Fitting a nanobody to a Bacillales STAS domain protein

An arginine on a helix marks this site on a STAS domain-containing protein from Bacillales, with small hydrophobic residues and aromatic loops beside it. The structures and binding changes described here all come from computation, and none is confirmed by experiment.

Target: MDYEKEIERLKARIEECEQIIKETSVPIISSIVENTILVPVVGYAGSERFELIRTRVLEYLDTNRHVNCAVFDFTGADLNKAKDAQLNVLAMELDMLNSTLKLMGVRPISVGFNPHIVRQIVAAGIQMEFESYINFRSALKVLLKEEGRSLSTI

Starting nanobody: QVQLVESGGGLVQAGGSLRLSCAASGFTSSNAFIRWYRQAPGKEREWVAAIDLEKDSLYYADSVKGRFTISRDNAKNTVYLQMNSLKPEDTAVYYCNVVTLKGPFTPSEYWGQGTQVTVSA

Predicted complex (target, then binder):
């Protein structure tokens, strides 16, 4: 067995797996609002996941320059409430994501936070300012109204 | 109108105890929080502890966990901060703060006047 060749083969396979994980773990969906994307965040939402989100979204924006708004939907996210330190990390990651998008001329919106997480962040005195709504439907109402459109309801 | 009055500050020796009171009125307790902050001379105001008035959940900064305890008396509209095993570094003006939420991350804040706590070596 040529171990040097096997090591290079395994490294190449690892790199391939990492790329697949990046591409499949951060879905990006066009919305009915023009120039707006929806980014669902499902499952684990720690620092490594936010890095993947930032990387994937920035790559997408680089090849889709018409996009001027991104809605991040945390409805399916698994946000750990084990320690106050993890809430500070969450706040820092959200601030970094929002600040990065604003620098790109892209309006960041967050929706679908678990109400208990919102209350924990507020209680802990964590400073965090960003545009947010209860759910995606609420964000759509705002975005459509800004375009002079509406989601008609009965 | 929201009103906040802190009391119970004073001078105490290291290892001692004080109980601060925050008499708070003029708001609904649903989606409301009482928070304690402190500000030492020449330093930024720092979060210390909080109570979620709707859920009765308690929160503490790491620097005070195990030494400080929040309790409440709903009949008196008062929240207490029991401070034990006090250290000179706990010396600060302590502020009571009320936060009400009108939506996700849409807070309204109200601050008290503060009460001085001095812990001598």
């Amino acid at each position: 067995m040529d171990y040097e060749k096997e090591i290079e083969r395994l490294k190449a396979r690892i790199e391939e797996c990492e790329q697949i994980i990046k591409e499949t773990s951060v879905p990006i969906i066009s919305s009915i609002v023009e120039n707006t994307i929806l980014v669902p965040v499902v499952g684990y939402a720690g620092s490594e996941r936010f890095e993947l989100i930032r990387t994937r979204v920035l790559e997408y924006l680089d090849t889709n320059r018409h996009v001027n708004c991104a809605v991040f939907d945390f409805t399916g996210a698994d946000l750990n409430k084990a320690k106050d330190a993890q809430l500070n990390v969450l706040a820092m990651e959200l601030d970094m994501l929002n600040s990065t998008l604003k620098l790109m001329g892209v309006r960041p919106i967050s929706v679908g936070f678990n109400p208990h997480i919102v209350r924990q962040i507020v209680a802990a005195g964590i400073q965090m300012e960003f545009e947010s709504y209860i759910n995606f439907r609420s964000a759509l109402k705002v975005l459509l109204k800004e375009e002079g459109r509406s989601l008609s309801t009965i | 109108q929201v009103q906040l009055v802190e009391s119970g500050g004073g001078l105490v020796q290291a290892g001692g105890s004080l109980r601060l009171s925050c008499a708070a009125s003029g708001f609904t307790s649903s989606n409301a929080f009482i928070r304690w902050y402190r500000q030492a001379p020449g330093k930024e105001r720092e979060w210390v502890a909080a109570i979620d008035l709707e859920k009765d959940s308690l929160y503490y900064a790491d620097s005070v966990k195990g030494r400080f305890t929040i309790s409440r008396d709903n009949a008196k509209n008062t929240v207490y901060l029991q401070m034990n095993s006090l250290k000179p570094e706990d010396t600060a003006v302590y502020y009571c703060n009320v936060v009400t939420l009108k939506g996700p991350f849409t807070p309204s804040e109200y601050w008290g006047q503060g009460t001085q706590v001095t812990v001598s070596a």

Numbering is sequential along each chain, not by an antibody scheme. Swaps are always in the binder, and every residue named from 113 upward is the target's.

The arginine is R119. It forms salt bridges with the binder's D52 and E54 and a hydrogen bond with N31. The binder's F33 covers R119, V122 and A123, while R35 and W47 hydrogen-bond to the backbone of V122 and A123. In CDR3, F105 nestles among F113, V118, I121, M128 and F130. Each round makes several swaps in the incumbent, the best design so far.

Can I order S to E at position 30, V to A at 99 and P to V at 104 without worrying about losing binding? Yes, predicted binding improves, and this becomes the incumbent. In CDR3, P104 touched I134 and made a backbone hydrogen bond to S132, whereas valine rests against V118 and S132. The smaller A99 eases away from V122, which the binder's P107 now meets. Position 30 stays out of contact. A better hydrophobic fit may explain the gain, though no swap is isolated.

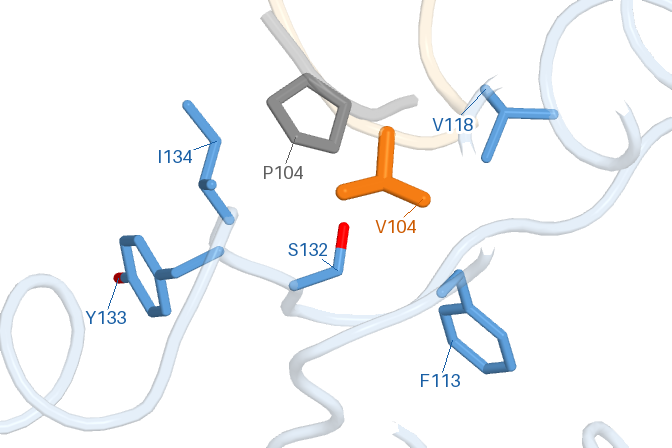
P to V at position 104 near the target's V118, S132 and I134, with the old side chain gray, the new one orange and target residues blue. Throughout, dashed lines are the polar contacts of just the one model drawn; the text counts only contacts that most of the models share.

Is the binder worse than the incumbent after F to P at position 33, R to S at 35, D to N at 52 and E to D at 54? Yes, it is predicted to bind far worse, and no reliable pose emerges. The swaps remove the ring over the helix, the side chain that reached V122's backbone and one charge facing R119, while shortening the other acid. Any of these could matter.

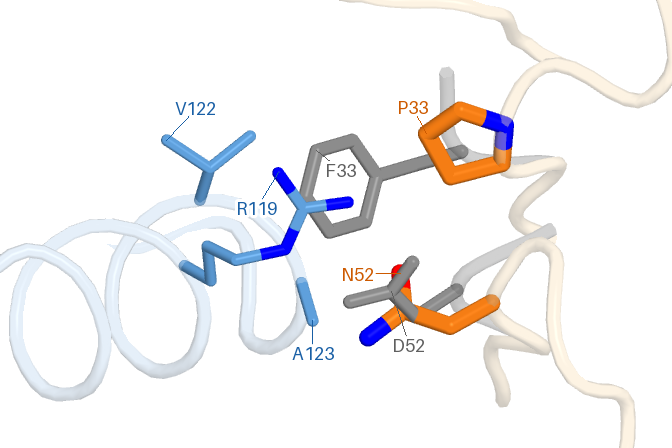
F to P at 33 and D to N at 52, laid onto the earlier pose beside R119, V122 and A123.

With N to L at position 31, R to N at 35, F to H at 105 and P to F at 107, is binding tightened or loosened? Greatly loosened, by the prediction, with no dependable placement. Leucine's side chain cannot keep N31's hydrogen bond to R119, and asparagine has less reach than R35. Polar histidine probably suits F105's greasy pocket poorly, and a ring at 107 may crowd V122.

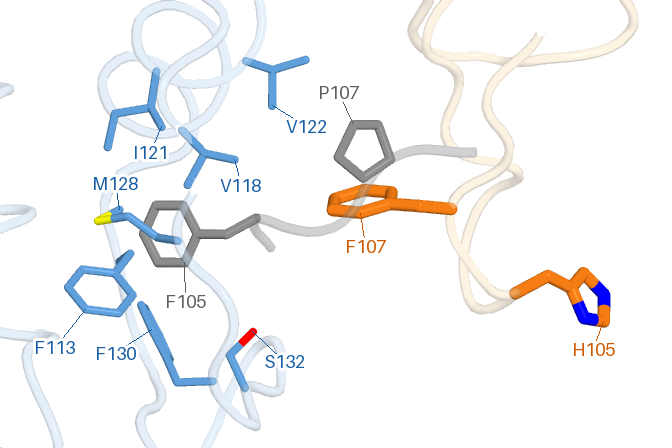
F to H at 105 and P to F at 107, laid onto the earlier pose near F113, V122 and M128.

Is the variant with N to G at position 31, F to A at 33 and Y to H at 59 worse than the incumbent? Yes, far worse in the model, and it docks differently. G31 loses the bond to R119. Positions 33 and 59, which both lay against A123, now face the target's L103, with A33 only grazing it. Stripping away aromatic surface may leave too little to hold the original helix.

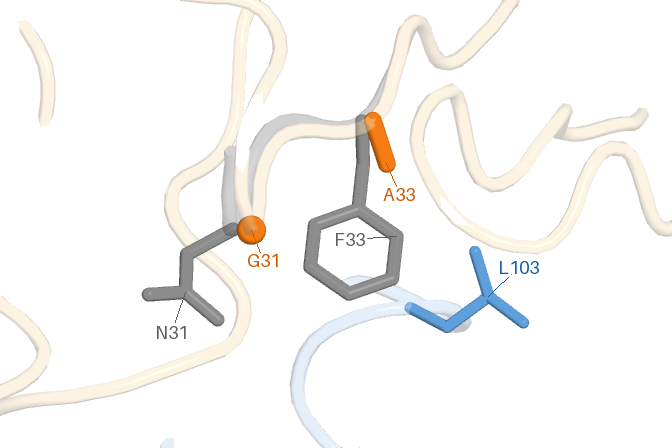
F to A at 33 and N to G at 31 near the target's L103, with the old binder laid onto the new pose.

Is it safe to order A to G at position 32, F to L at 33, D to E at 52 and E to D at 109? No, binding is expected to drop sharply, and the model cannot settle on a pose. A32 and E109 only brushed R119 and Q127, so the central swaps are likelier causes. Leucine lacks F33's flat face, and the longer glutamate may misplace the charge that paired with R119.

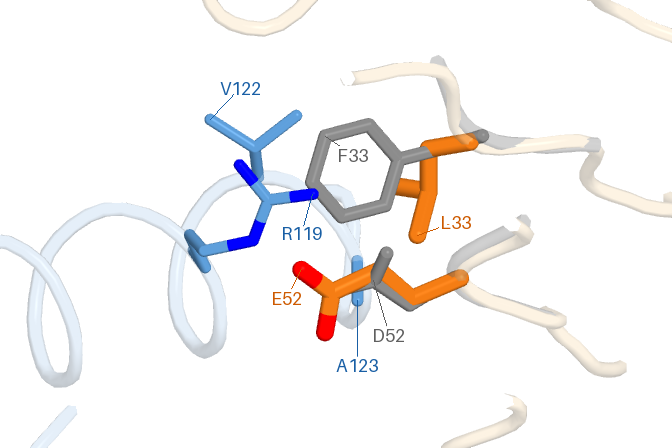
F to L at 33 and D to E at 52, laid onto the earlier pose beside R119, V122 and A123.

Does the binder fall behind the incumbent after F to L at position 33, L to F at 101 and F to Y at 105? Yes, its predicted binding is weaker. L33 keeps V122 and A123 but loses R119, and position 101 moves from V118 to R119 and V122. Y105 gives up I121, M128 and F130, lying along P115, V118 and S132 to I134 and hydrogen-bonding to F113's backbone. Its hydroxyl may draw the ring out of the pocket. The binder's K55 also shifts from R119 to H116.

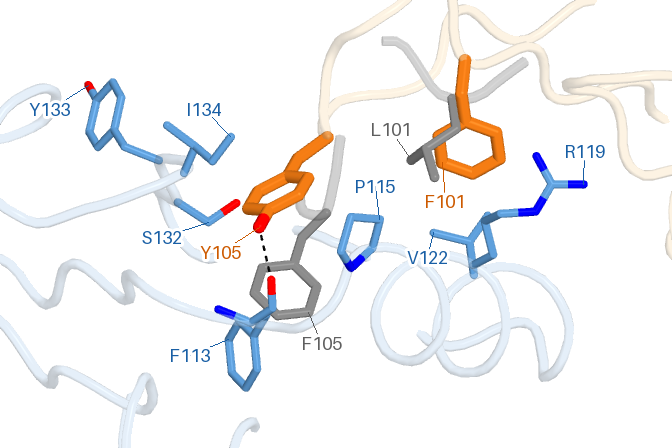
F to Y at 105 and L to F at 101 near F113, R119 and Y133, with the old binder laid onto the new pose.

Do N to Y at position 31, D to E at 52 and L to F at 101 tighten or loosen binding? They loosen it greatly in the prediction, leaving no trustworthy pose. Two polar partners of R119 grow larger, as does the leucine beside V118. F33 is intact this time, which suggests that keeping a negative charge at 52 may not be enough.

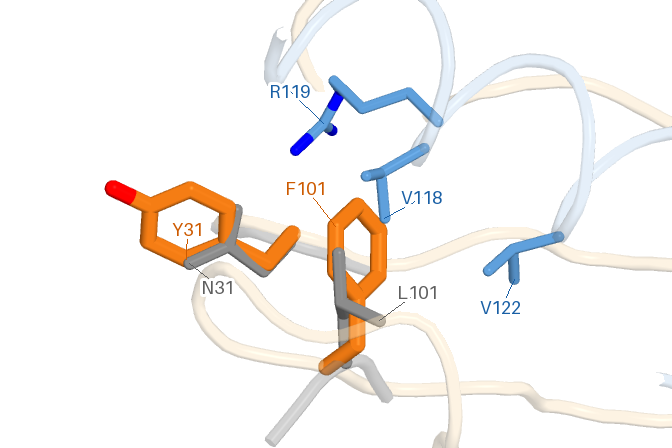
L to F at 101 and N to Y at 31, laid onto the earlier pose beside V118, R119 and V122.

Is the variant carrying N to D at position 31, D to I at 52 and F to L at 105 worse at binding? Yes, far worse as computed, with its placement unresolved. Isoleucine cannot form D52's salt bridge, and a new acid at 31 does not appear to compensate. Leucine also offers the F113 pocket less surface than phenylalanine.

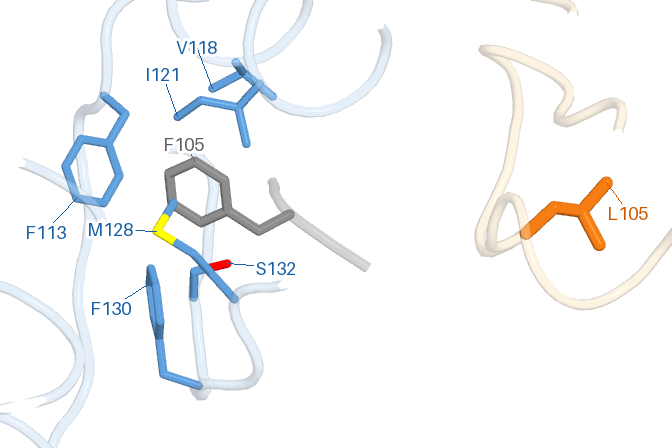
F to L at 105, laid onto the earlier pose among F113, I121, M128 and F130.

Can I order D to A at position 52, L to F at 101 and T to D at 106 without losing binding? No, a steep drop is predicted, and no convincing pose is found. T106 only skimmed M128, and F101 has already appeared in a docked variant. That points tentatively to alanine, which removes a salt bridge to R119.

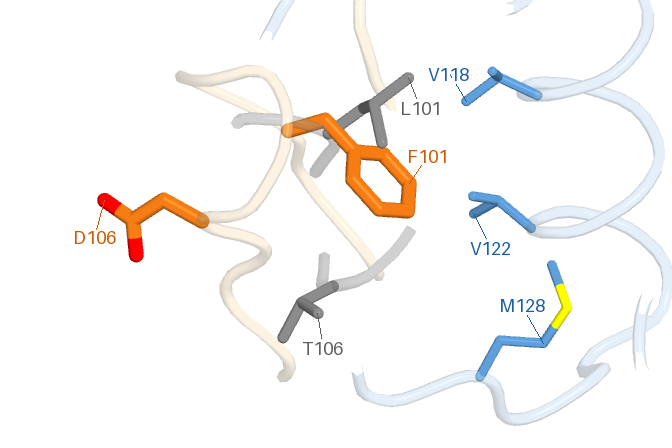
L to F at 101 and T to D at 106, laid onto the earlier pose near V118, V122 and M128.

Is the binder worse after K to Y at position 55, T to D at 106 and S to D at 108? No, it is predicted to bind better and becomes the incumbent. Tyrosine lies against R119 as lysine did, but replaces a like charge with a ring, which plausibly suits arginine better. Neither aspartate holds a lasting contact, and F105 adds S132 to its neighbours. D106 is evidently tolerated here, making it a less likely culprit in the previous round.

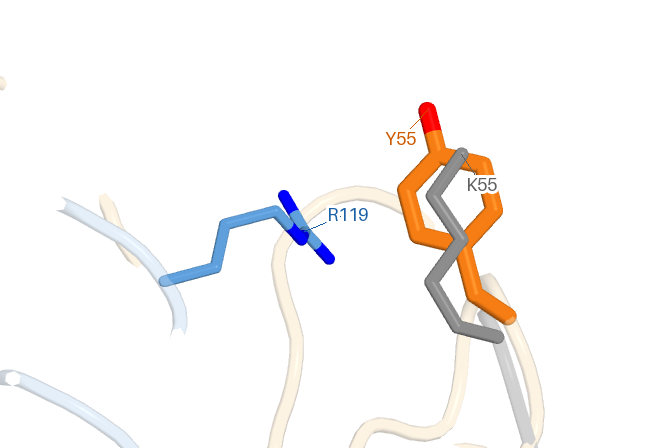
K to Y at 55 beside the target's R119.

With N to Y at position 31, A to V at 32, L to M at 101 and P to D at 107, is binding tighter or looser? Much looser, the model suggests. Y31 trades a hydrogen bond for a glancing touch on R119, V32 drifts clear, and the binder's E54 loses its salt bridge. M101 keeps leucine's contact with V122, but D107 nearly loses proline's. A charge is probably a poor neighbour for that valine.

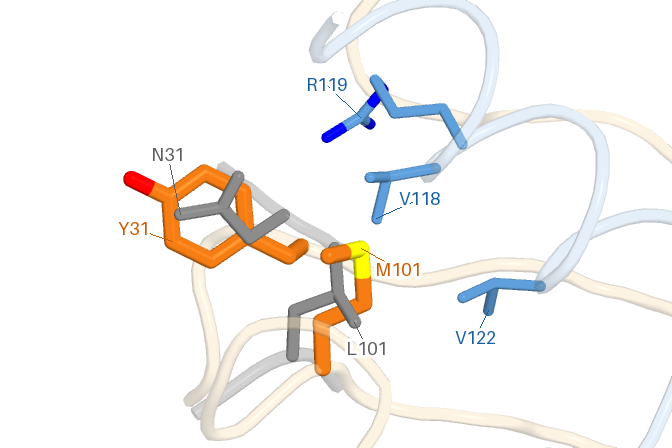
L to M at 101 and N to Y at 31 near V118, R119 and V122.

Is the variant with E to T at position 54, A to Y at 99 and F to L at 105 worse than the incumbent? Yes, by a wide predicted margin. T54 offers R119 a hydrogen bond in place of a salt bridge. L105 touches V118, M128 and F130 but misses F113 and I121. Y99 gains contact with V122 while the binder's P107 loses it, perhaps crowded out. R35 also slips off A123, and V104 off Y133.

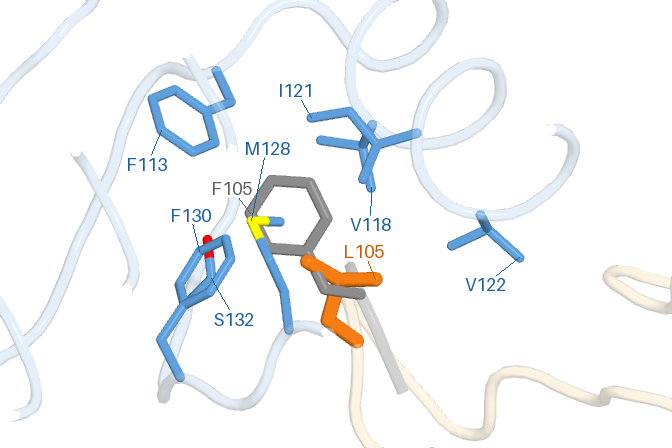
F to L at 105 among F113, V118, I121, M128 and F130.

Can I order S to T at position 29, S to P at 57, T to I at 100 and P to L at 107 without worry? Yes, modelled binding improves, giving a new incumbent. Only position 107 touches the target, meeting V122 both before and after. Leucine may fit that valine better, or the other swaps may steady the loops, but the contacts do not settle it.

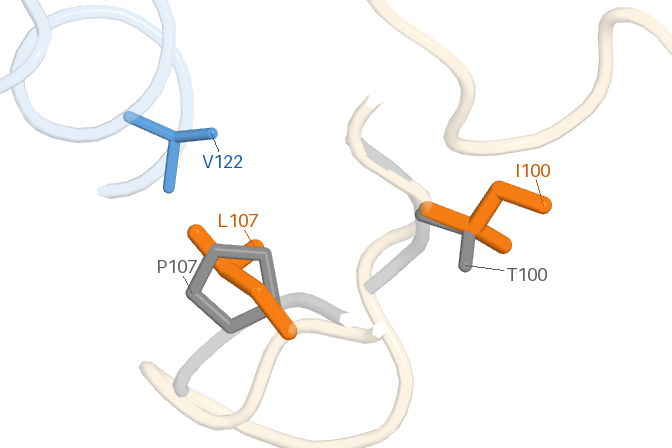
P to L at 107 and T to I at 100, with the target's V122.

Does the binder do worse after D to G at position 52, E to Y at 54 and F to N at 105? Yes, far worse in the prediction, with no credible pose. Both acids that paired with R119 are gone, and a small polar amide replaces the ring in the hydrophobic pocket. Two likely anchors are lost together.

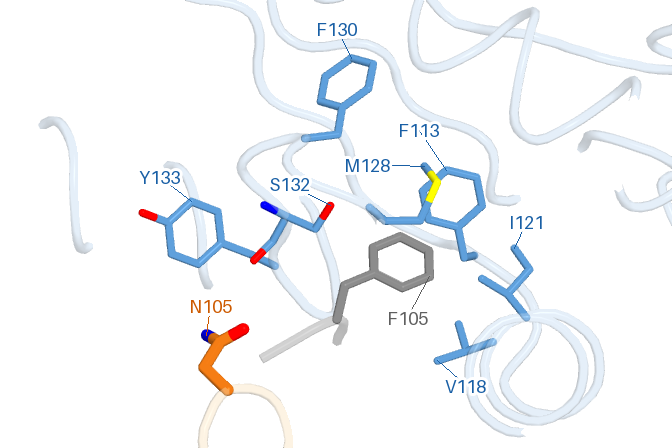
F to N at 105, laid onto the earlier pose among F113, I121 and M128.

With Y to F at position 55, Y to L at 59, L to P at 101 and F to L at 105, is binding tightened or loosened? Greatly loosened, as computed. F55 still meets R119 and L59 still meets A123, but P101 loses leucine's light touch on the helix. L105 retains M128 and S132 while losing F113, V118 and I121, again suggesting an underfilled pocket. The binder's K65 also loses a salt bridge to the target's D84.

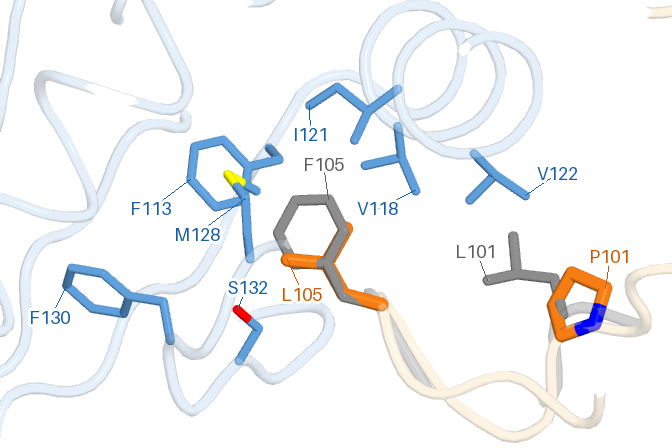
F to L at 105 and L to P at 101 near F113, V118, V122 and M128.

The best design overall comes from round 13 and carries the swaps of rounds 1, 10 and 13. It is predicted to bind far better than the start, with moderate confidence in its interface.

Final nanobody: QVQLVESGGGLVQAGGSLRLSCAASGFTTENAFIRWYRQAPGKEREWVAAIDLEYDPLYYADSVKGRFTISRDNAKNTVYLQMNSLKPEDTAVYYCNVAILKGVFDLDEYWGQGTQVTVSA

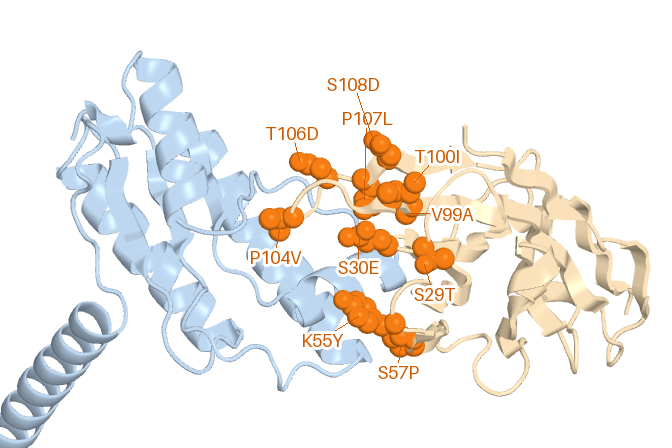
The final complex, with the target pale blue, the binder pale orange and side chains that differ from the start as orange spheres.

The predictions favor surrounding R119 with the binder's acids D52 and E54, a hydrogen bond from N31 and the rings of F33 and Y55. Along V122 and A123, they favor keeping R35 and W47 for backbone hydrogen bonds and Y59 for cover, with a small residue at 99 and an aliphatic one at 107. They favor valine at 104 beside V118 and Y133, and phenylalanine at 105 in the pocket of F113, I121 and M128.

Since swaps always come in groups, these preferences are inferences. Still, every variant altering position 52 loses a reliable pose, and every one altering 31, 33 or 105 is predicted to bind worse. The changes to avoid are removing or displacing the acids at R119, shrinking F33, putting charge against V122, and making 105 smaller or more polar.